The target is a sulfurtransferase TusA family protein from Synechococcaceae.

Target sequence: MNAAVPAASGGGDQTPEEAPEQIAIAACLDLVGTPCPLNFIRTRLALERIPDGAWLQVDLDPGEPLTMVSQGIAADGHGLRQAARNDGSVRLWIRRHGA

Starting minibinder sequence: DEDEDDDDEDEEEKIERIFLKIIKEIAEEIKEAKKGGDRKRKFDEDELLEKFRRDFKKHVKDNPPARRKMKKYEDGFKIYIRFRLRKNN

Co-folded model of the target and the binder:
């Protein structure tokens, strides 16, 4: 099976279905390679800069970065969706909780 | 070609570098205490937080924007050190 002939398997199949359609993705952060807890702090600061109900997109390393950011964001009461990426990173969509 | 917008971003990067430096120093102290067989010594979260406050304040003494963000870095430190201390148990 050649990747050039059949549908592109093994890569780039990140359906935006996990991302909210066109609902106000107000900012994107690339935090792959960013150590804990700076990744969490940057995420919180970025959320303060976007409107209530808007979404922040964040790319993270799996493992402890994902765990720490996810737990901290959930503890703050924000919405959270995630998807794995082909390169092993994880993409988060965080909806700012307006209160 | 003014530096006004860049100043805010450069300032945040400086604060982040200071934060990571302090975090690394505190993590190294914890690691060294464990290597020395000092397992009886309990790391008190409040003592570590106060050490963080002193060290961070010293680095940002003449930087009002950094002082205004100190609470956010403090909160991040608390989550981090709880995470680290939990793993040591």
């Amino acid at each position: 099976m050649n990747a050039a002939v059949p549908a592109a398997s093994g890569g780039g199949d990140q359906t935006p279905e996990e991302a909210p359609e066109q609902i106000a993705i107000a900012a994107c952060l690339d935090l792959v390679g960013t150590p804990c807890p700076l990744n969490f702090i940057r995420t919180r600061l970025a959320l303060e800069r976007i409107p209530d109900g808007a979404w922040l997109q964040v790319d993270l390393d799996p493992g402890e970065p994902l765990t720490m950011v996810s737990q901290g964001i959930a503890a703050d009461g924000h919405g959270l969706r995630q998807a794995a990426r082909n390169d092993g990173s994880v993409r988060l969509w965080i909806r700012r909780h307006g209160a | 070609d003014e530096d006004e917008d860049d100043d805010d971003e450069d300032e945040e990067e400086k604060i982040e570098r200071i934060f990571l430096k302090i975090i690394k120093e505190i993590a190294e102290e914890i690691k060294e205490a464990k290597k020395g067989g000092d397992r009886k010594r309990k790391f008190d979260e409040d003592e570590l937080l106060e050490k963080f406050r002193r060290d961070f304040k010293k680095h940002v003494k003449d930087n009002p924007p950094a002082r205004r963000k100190m609470k956010k870095y403090e909160d991040g430190f608390k989550i981090y050190i709880r995470f680290r201390l939990r793993k040591n148990n």

Every structure and effect reported here rests on computational prediction, not measurement.

## Variant R84Q

In the starting design, which serves as the parent sequence, Arg84 of helix 3 has no steady target contact. Assuming the binder acquires R84Q, the complex is predicted to be about as stable as before. Glutamine only grazes target Glu64, probably too lightly to matter, and is not kept.

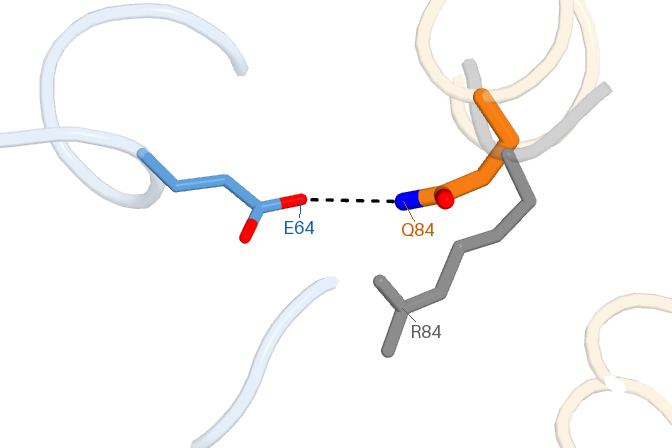
R84Q beside target Glu64, with the old side chain gray, the new one orange and the target blue. These views use one predicted model apiece and draw its polar contacts as dashes; the discussion ignores those that don't recur across predictions.

## Variant K87R

K87R replaces another helix 3 residue without a regular target partner. The prediction is that binding barely changes. Arginine preserves the positive charge but merely brushes target Glu64, and the parent sequence stands.

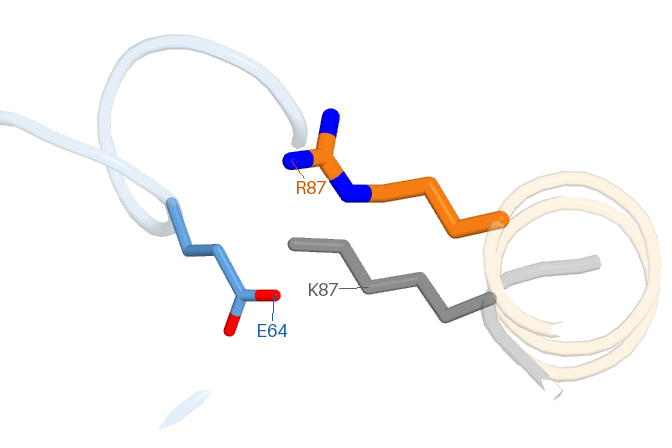
K87R beside target Glu64.

## Variant D1N

Binder Asp1 lies in a loop, free of lasting target contact. For the D1N variant, predicted affinity holds steady. Asparagine is equally unengaged, and although binder Ile79 gains contact with target Met68, the change is set aside.

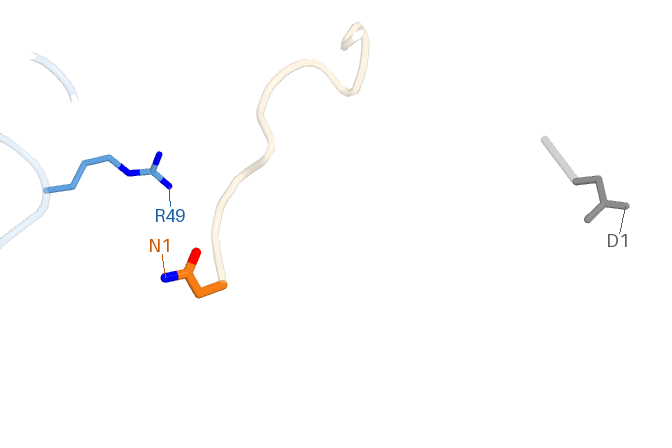
D1N with target Arg49, the old binder superimposed on the new pose.

## Variant Y73E, I79K, Y80M

On binder helix 3, Tyr73 touches target Ile41, Ile79 meets target Phe40, and Tyr80 covers target Cys36, Pro37 and Met68. With Y73E, I79K and Y80M, the complex is expected to be less stable. The variant cannot be placed reliably, so its contacts are unknown, and it is dropped. Introducing charges against a nonpolar surface is a plausible cause, though no single change can be blamed.

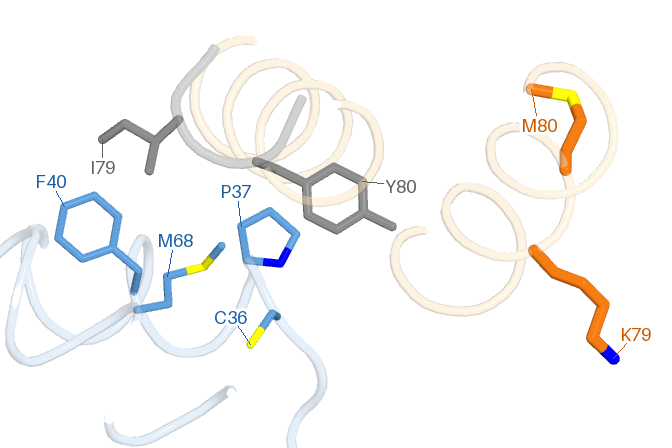
Y80M and I79K overlaid on the earlier pose, with target Cys36, Pro37, Phe40 and Met68.

## Variant L20Q

L20Q alters a helix 1 leucine resting against target Pro35 and Leu38. The predicted effect on binding is negligible. Glutamine retains the Leu38 contact, perhaps through its methylene groups, suggesting tolerance for a neutral polar residue. The parent sequence keeps leucine.

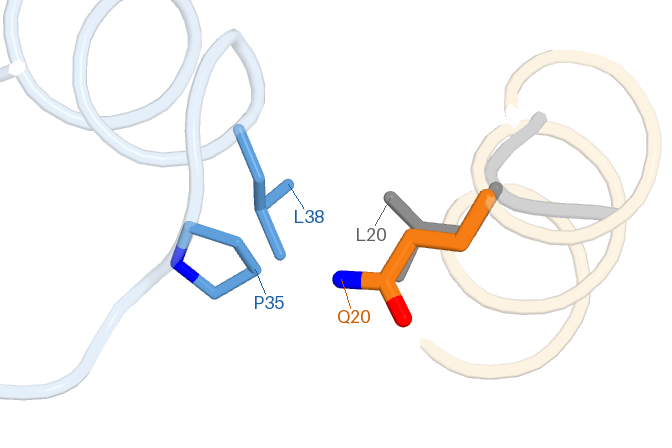
L20Q with target Pro35 and Leu38, the old binder superimposed on the new pose.

## Variant I79F

Binder Ile79, on helix 3, lies against target Phe40. For the I79F variant, predicted affinity improves greatly. Phenylalanine keeps that contact and extends to target Met68, Gln71 and Gly72, while binder Phe19 gains target Leu38. The larger ring appears to bridge helical surfaces that isoleucine cannot span. This variant becomes the parent sequence.

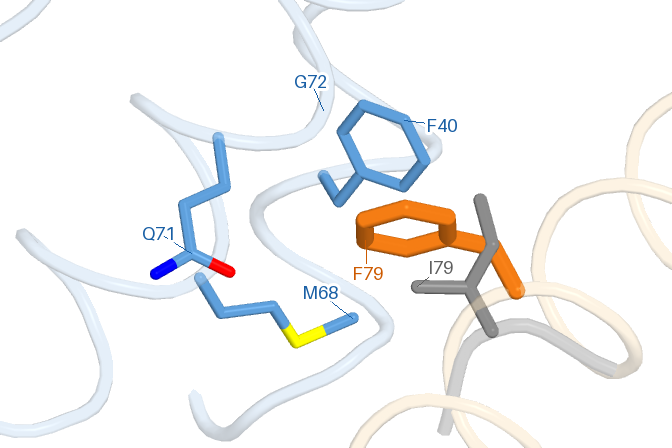
I79F among target Phe40, Met68, Gln71 and Gly72.

## Variant L20Y, D75N, F83Y

Binder Leu20 contacts target Leu38; on helix 3, Asp75 grazes target Arg44, and Phe83 covers target Glu64, Thr67 and Met68. Given L20Y, D75N and F83Y, the modelled complex is less stable, and the changes are discarded. Binder Tyr20 trades target Leu38 for Pro35, while the other two keep their partners. Lost leucine packing may contribute, as may the cost of burying a hydroxyl at position 83.

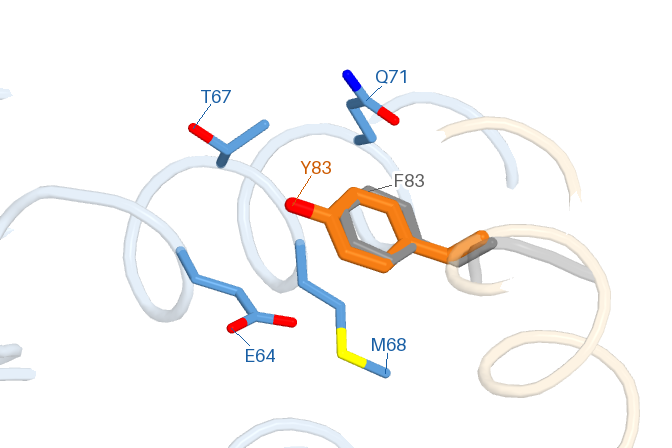
F83Y with target Glu64, Thr67, Met68 and Gln71.

## Variant D8E, D44I, K72R

D8E, in a loop, and D44I, in helix 2, alter residues without steady target contacts. K72R replaces a helix 3 lysine lying against target Leu45 and Glu48 and forming a salt bridge with the latter. Together they are predicted to enhance binding, and all three enter the parent sequence. Arginine keeps the Leu45 contact and the bridge, and the other two remain unengaged, so the contacts do not explain the gain.

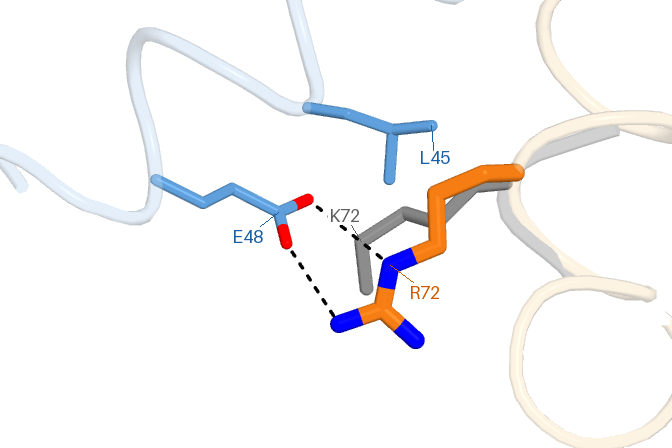
K72R with target Leu45 and Glu48.

## Variant R72W, D75Q, G76E

Binder Arg72 engages target Leu45 and Glu48, Asp75 brushes target Arg44, and neighboring Gly76 lightly touches target Pro37, Phe40, Ile41 and Arg44. For the R72W, D75Q and G76E variant, predicted affinity declines sharply.

Tryptophan lies against target Arg44, Leu45 and Glu48 without the salt bridge, glutamine has no steady partner, and glutamate pairs with Arg44. Binder Phe19 and Leu20 lose target Leu38, and Leu20 also loses target Pro35. The missing bridge, or crowding where glycine allowed close approach, could be responsible. None is retained.

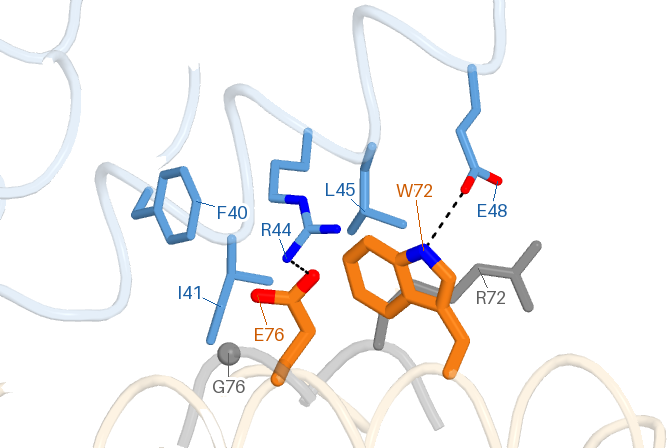
R72W and G76E with target Phe40, Ile41, Arg44, Leu45 and Glu48.

## Variant L20E

L20E replaces the binder leucine adjoining target Pro35 and Leu38. The change is predicted to reduce binding and is not adopted. Glutamate only skims both residues. Since similarly sized glutamine is tolerated in the starting design, the likely difficulty is charge beside a nonpolar patch.

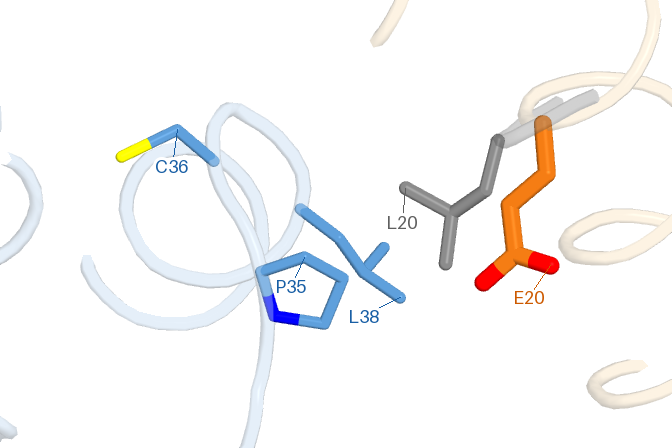
L20E with target Pro35, Cys36 and Leu38.

## Variant E16M, A33E, F79E

On binder helix 1, Glu16 touches target Leu38 and pairs with target Arg42, whereas Ala33 lacks a partner. Binder Phe79 spans target Phe40, Met68, Gln71 and Gly72. If the binder takes on E16M, A33E and F79E, the complex is predicted to be far less stable.

The pose shifts, positions 16 and 33 make no steady contact, and Glu79 keeps only target Phe40. Binder Phe19 loses target Leu38, although binder Arg84 pairs with target Glu64. Given the effect of I79F alone, losing the ring probably matters. The parent sequence stands.

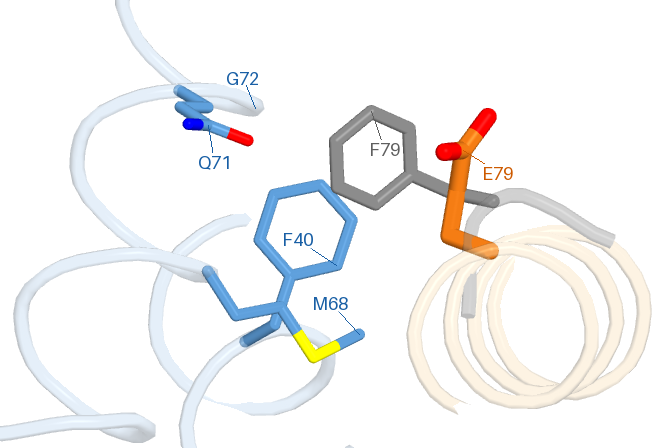
F79E with target Phe40, Met68, Gln71 and Gly72.

## Variant R72K, Y80L, F83V

R72K alters the binder's partner for target Leu45 and Glu48, Y80L its ring on target Cys36, Pro37 and Met68, and F83V its ring on target Glu64, Thr67, Met68 and Gln71. The prediction is much weaker binding, and the variant is dropped.

Lysine preserves the arginine's contacts, but leucine loses Cys36 and valine only grazes Met68 and Gln71. Again binder Phe19 loses target Leu38 while binder Arg84 pairs with target Glu64. The smaller side chains plausibly leave the surface underfilled.

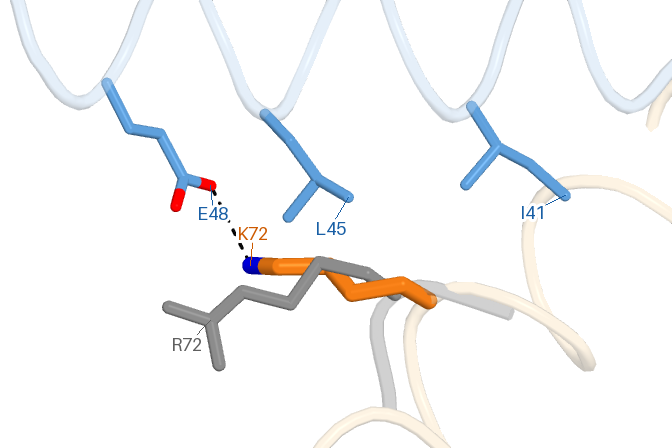
R72K with target Ile41, Leu45 and Glu48.

## Variant E25R

Binder Glu25, in helix 1, has no consistent target contact. For the E25R variant, computed affinity is essentially unchanged. Arginine finds no partner either, which probably explains why reversing the charge matters so little. It is not carried forward.

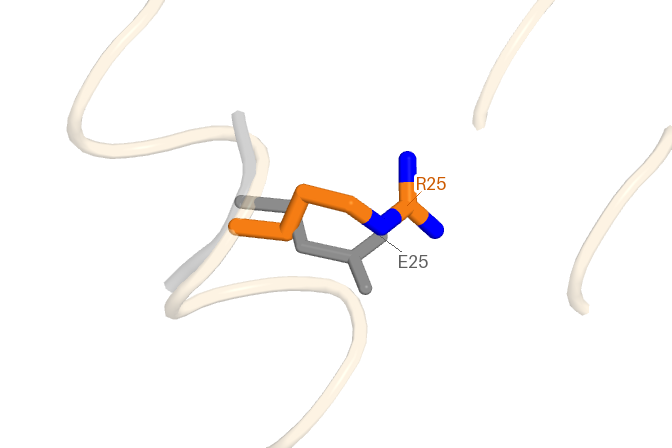
E25R, with no target residue near enough to draw.

## Variant E16Q, I23F, F83L

Binder Glu16 engages target Leu38 and Arg42, Ile23 in the same helix touches target Pro37, and Phe83 covers target Glu64, Thr67, Met68 and Gln71. With E16Q, I23F and F83L, the complex is expected to be less stable.

Glutamine keeps both partners without the salt bridge, phenylalanine stays on Pro37, and leucine holds only Met68. Binder Tyr73 gains target Leu45 and binder Arg84 pairs with target Glu64, but binder Leu20 loses target Pro35. Reduced coverage at position 83 may contribute, and the changes are discarded.

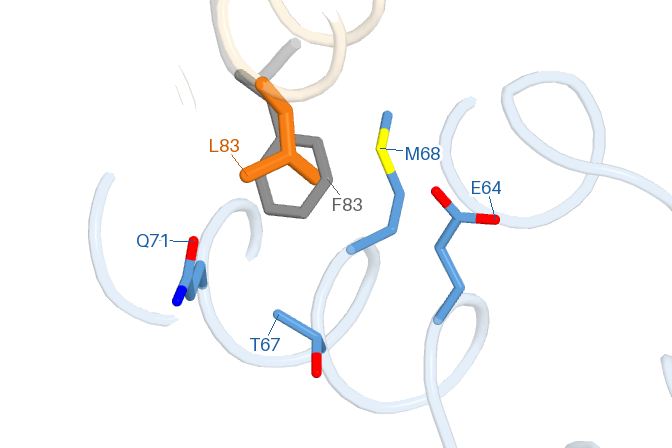
F83L with target Glu64, Thr67, Met68 and Gln71.

## Variant D75E

D75E lengthens a helix 3 side chain that scarcely reaches target Arg44. It does little to predicted binding and is not kept. Glutamate forms a salt bridge with Arg44, but the costs of shedding water and ordering a flexible side chain may offset it.

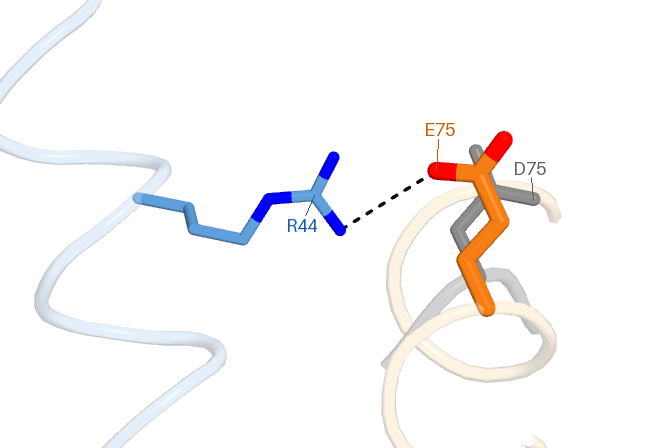
D75E beside target Arg44.

## Variant I23K

Binder Ile23 rests on target Pro37. For the I23K variant, predicted affinity improves, and the change joins the parent sequence. Lysine keeps that contact and hydrogen-bonds to the backbone of target Cys36. Binder Phe77 also gains Pro37, while binder Glu16 loses its bridge to target Arg42. Lysine seems to suit this loop by offering both a nonpolar stem and a terminal hydrogen-bond donor.

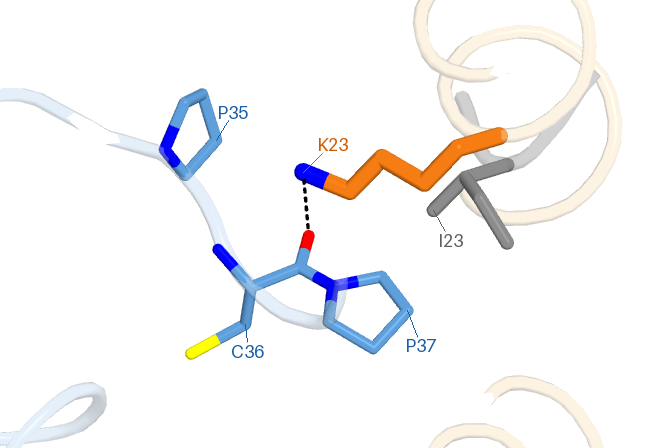
I23K with target Pro35, Cys36 and Pro37.

## Variant Y80I

Binder Tyr80 sits against target Cys36, Pro37 and Met68. Assuming the change Y80I, the modelled complex is far less stable, so tyrosine stays. Isoleucine touches the same residues, but its branched shape may fill the site less well than a flat ring. Binder Phe77 loses target Pro37, and binder Arg72 presses against the like-charged target Arg44, although binder Glu16 regains its bridge to target Arg42.

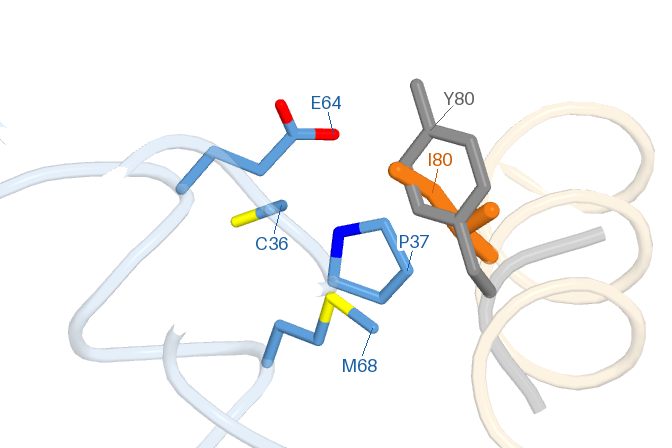
Y80I with target Cys36, Pro37, Glu64 and Met68.

## Variant K69L

K69L replaces a helix 3 lysine lying against target Leu45. The change is predicted to reduce binding greatly and is not adopted. Leucine hardly reaches Leu45, and binder Phe77 loses target Pro37, while binder Glu16 again pairs with target Arg42. Lysine's reach may matter, though these modest differences do not fully explain so large an effect.

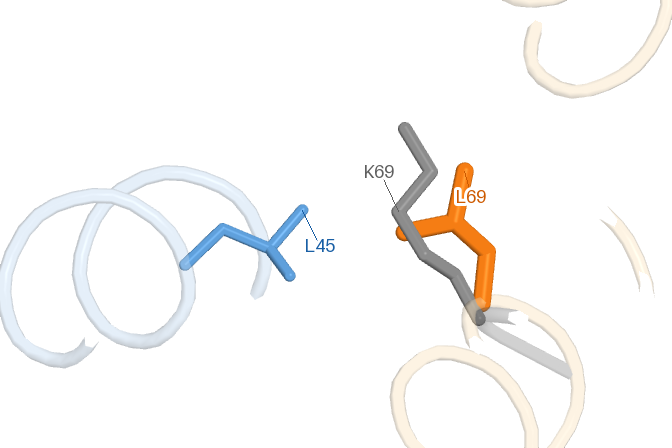
K69L beside target Leu45.

## Preferences of the target

The best design carries D8E, I23K, D44I, K72R and I79F. Its interface is modelled with confidence, and its predicted binding is far better than that of the starting design.

Final sequence: DEDEDDDEEDEEEKIERIFLKIKKEIAEEIKEAKKGGDRKRKFIEDELLEKFRRDFKKHVKDNPPARRKMKRYEDGFKFYIRFRLRKNN

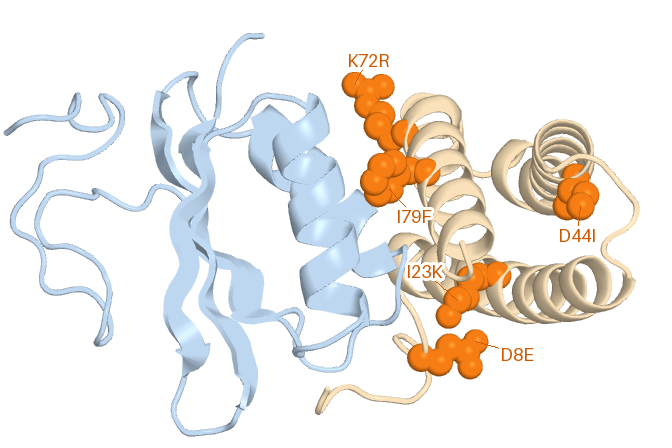
The final complex, with the target pale blue, the binder pale orange and side chains that differ from the start as orange spheres.

The predictions favor aromatic side chains on binder helix 3, gathered around target Met68: Phe79 toward target Phe40, Tyr80 toward target Cys36 and Pro37, and, on evidence from combined changes only, Phe83 toward target Thr67. Binder Phe19, Leu20, Tyr73 and Phe77 extend the nonpolar cover over target Pro35, Pro37, Leu38 and Ile41. Long basic residues are favored at binder position 23, for the target Cys36 backbone, at 69, for target Leu45, and probably at 72, for target Glu48.

The predictions disfavor negative charge at binder position 20, isoleucine at 80 and leucine at 69. Combined changes also caution against charge at 79, smaller residues at 83 and a large replacement for Gly76. Salt bridges to target Arg42, Arg44 or Glu64 do not appear to make up for lost packing.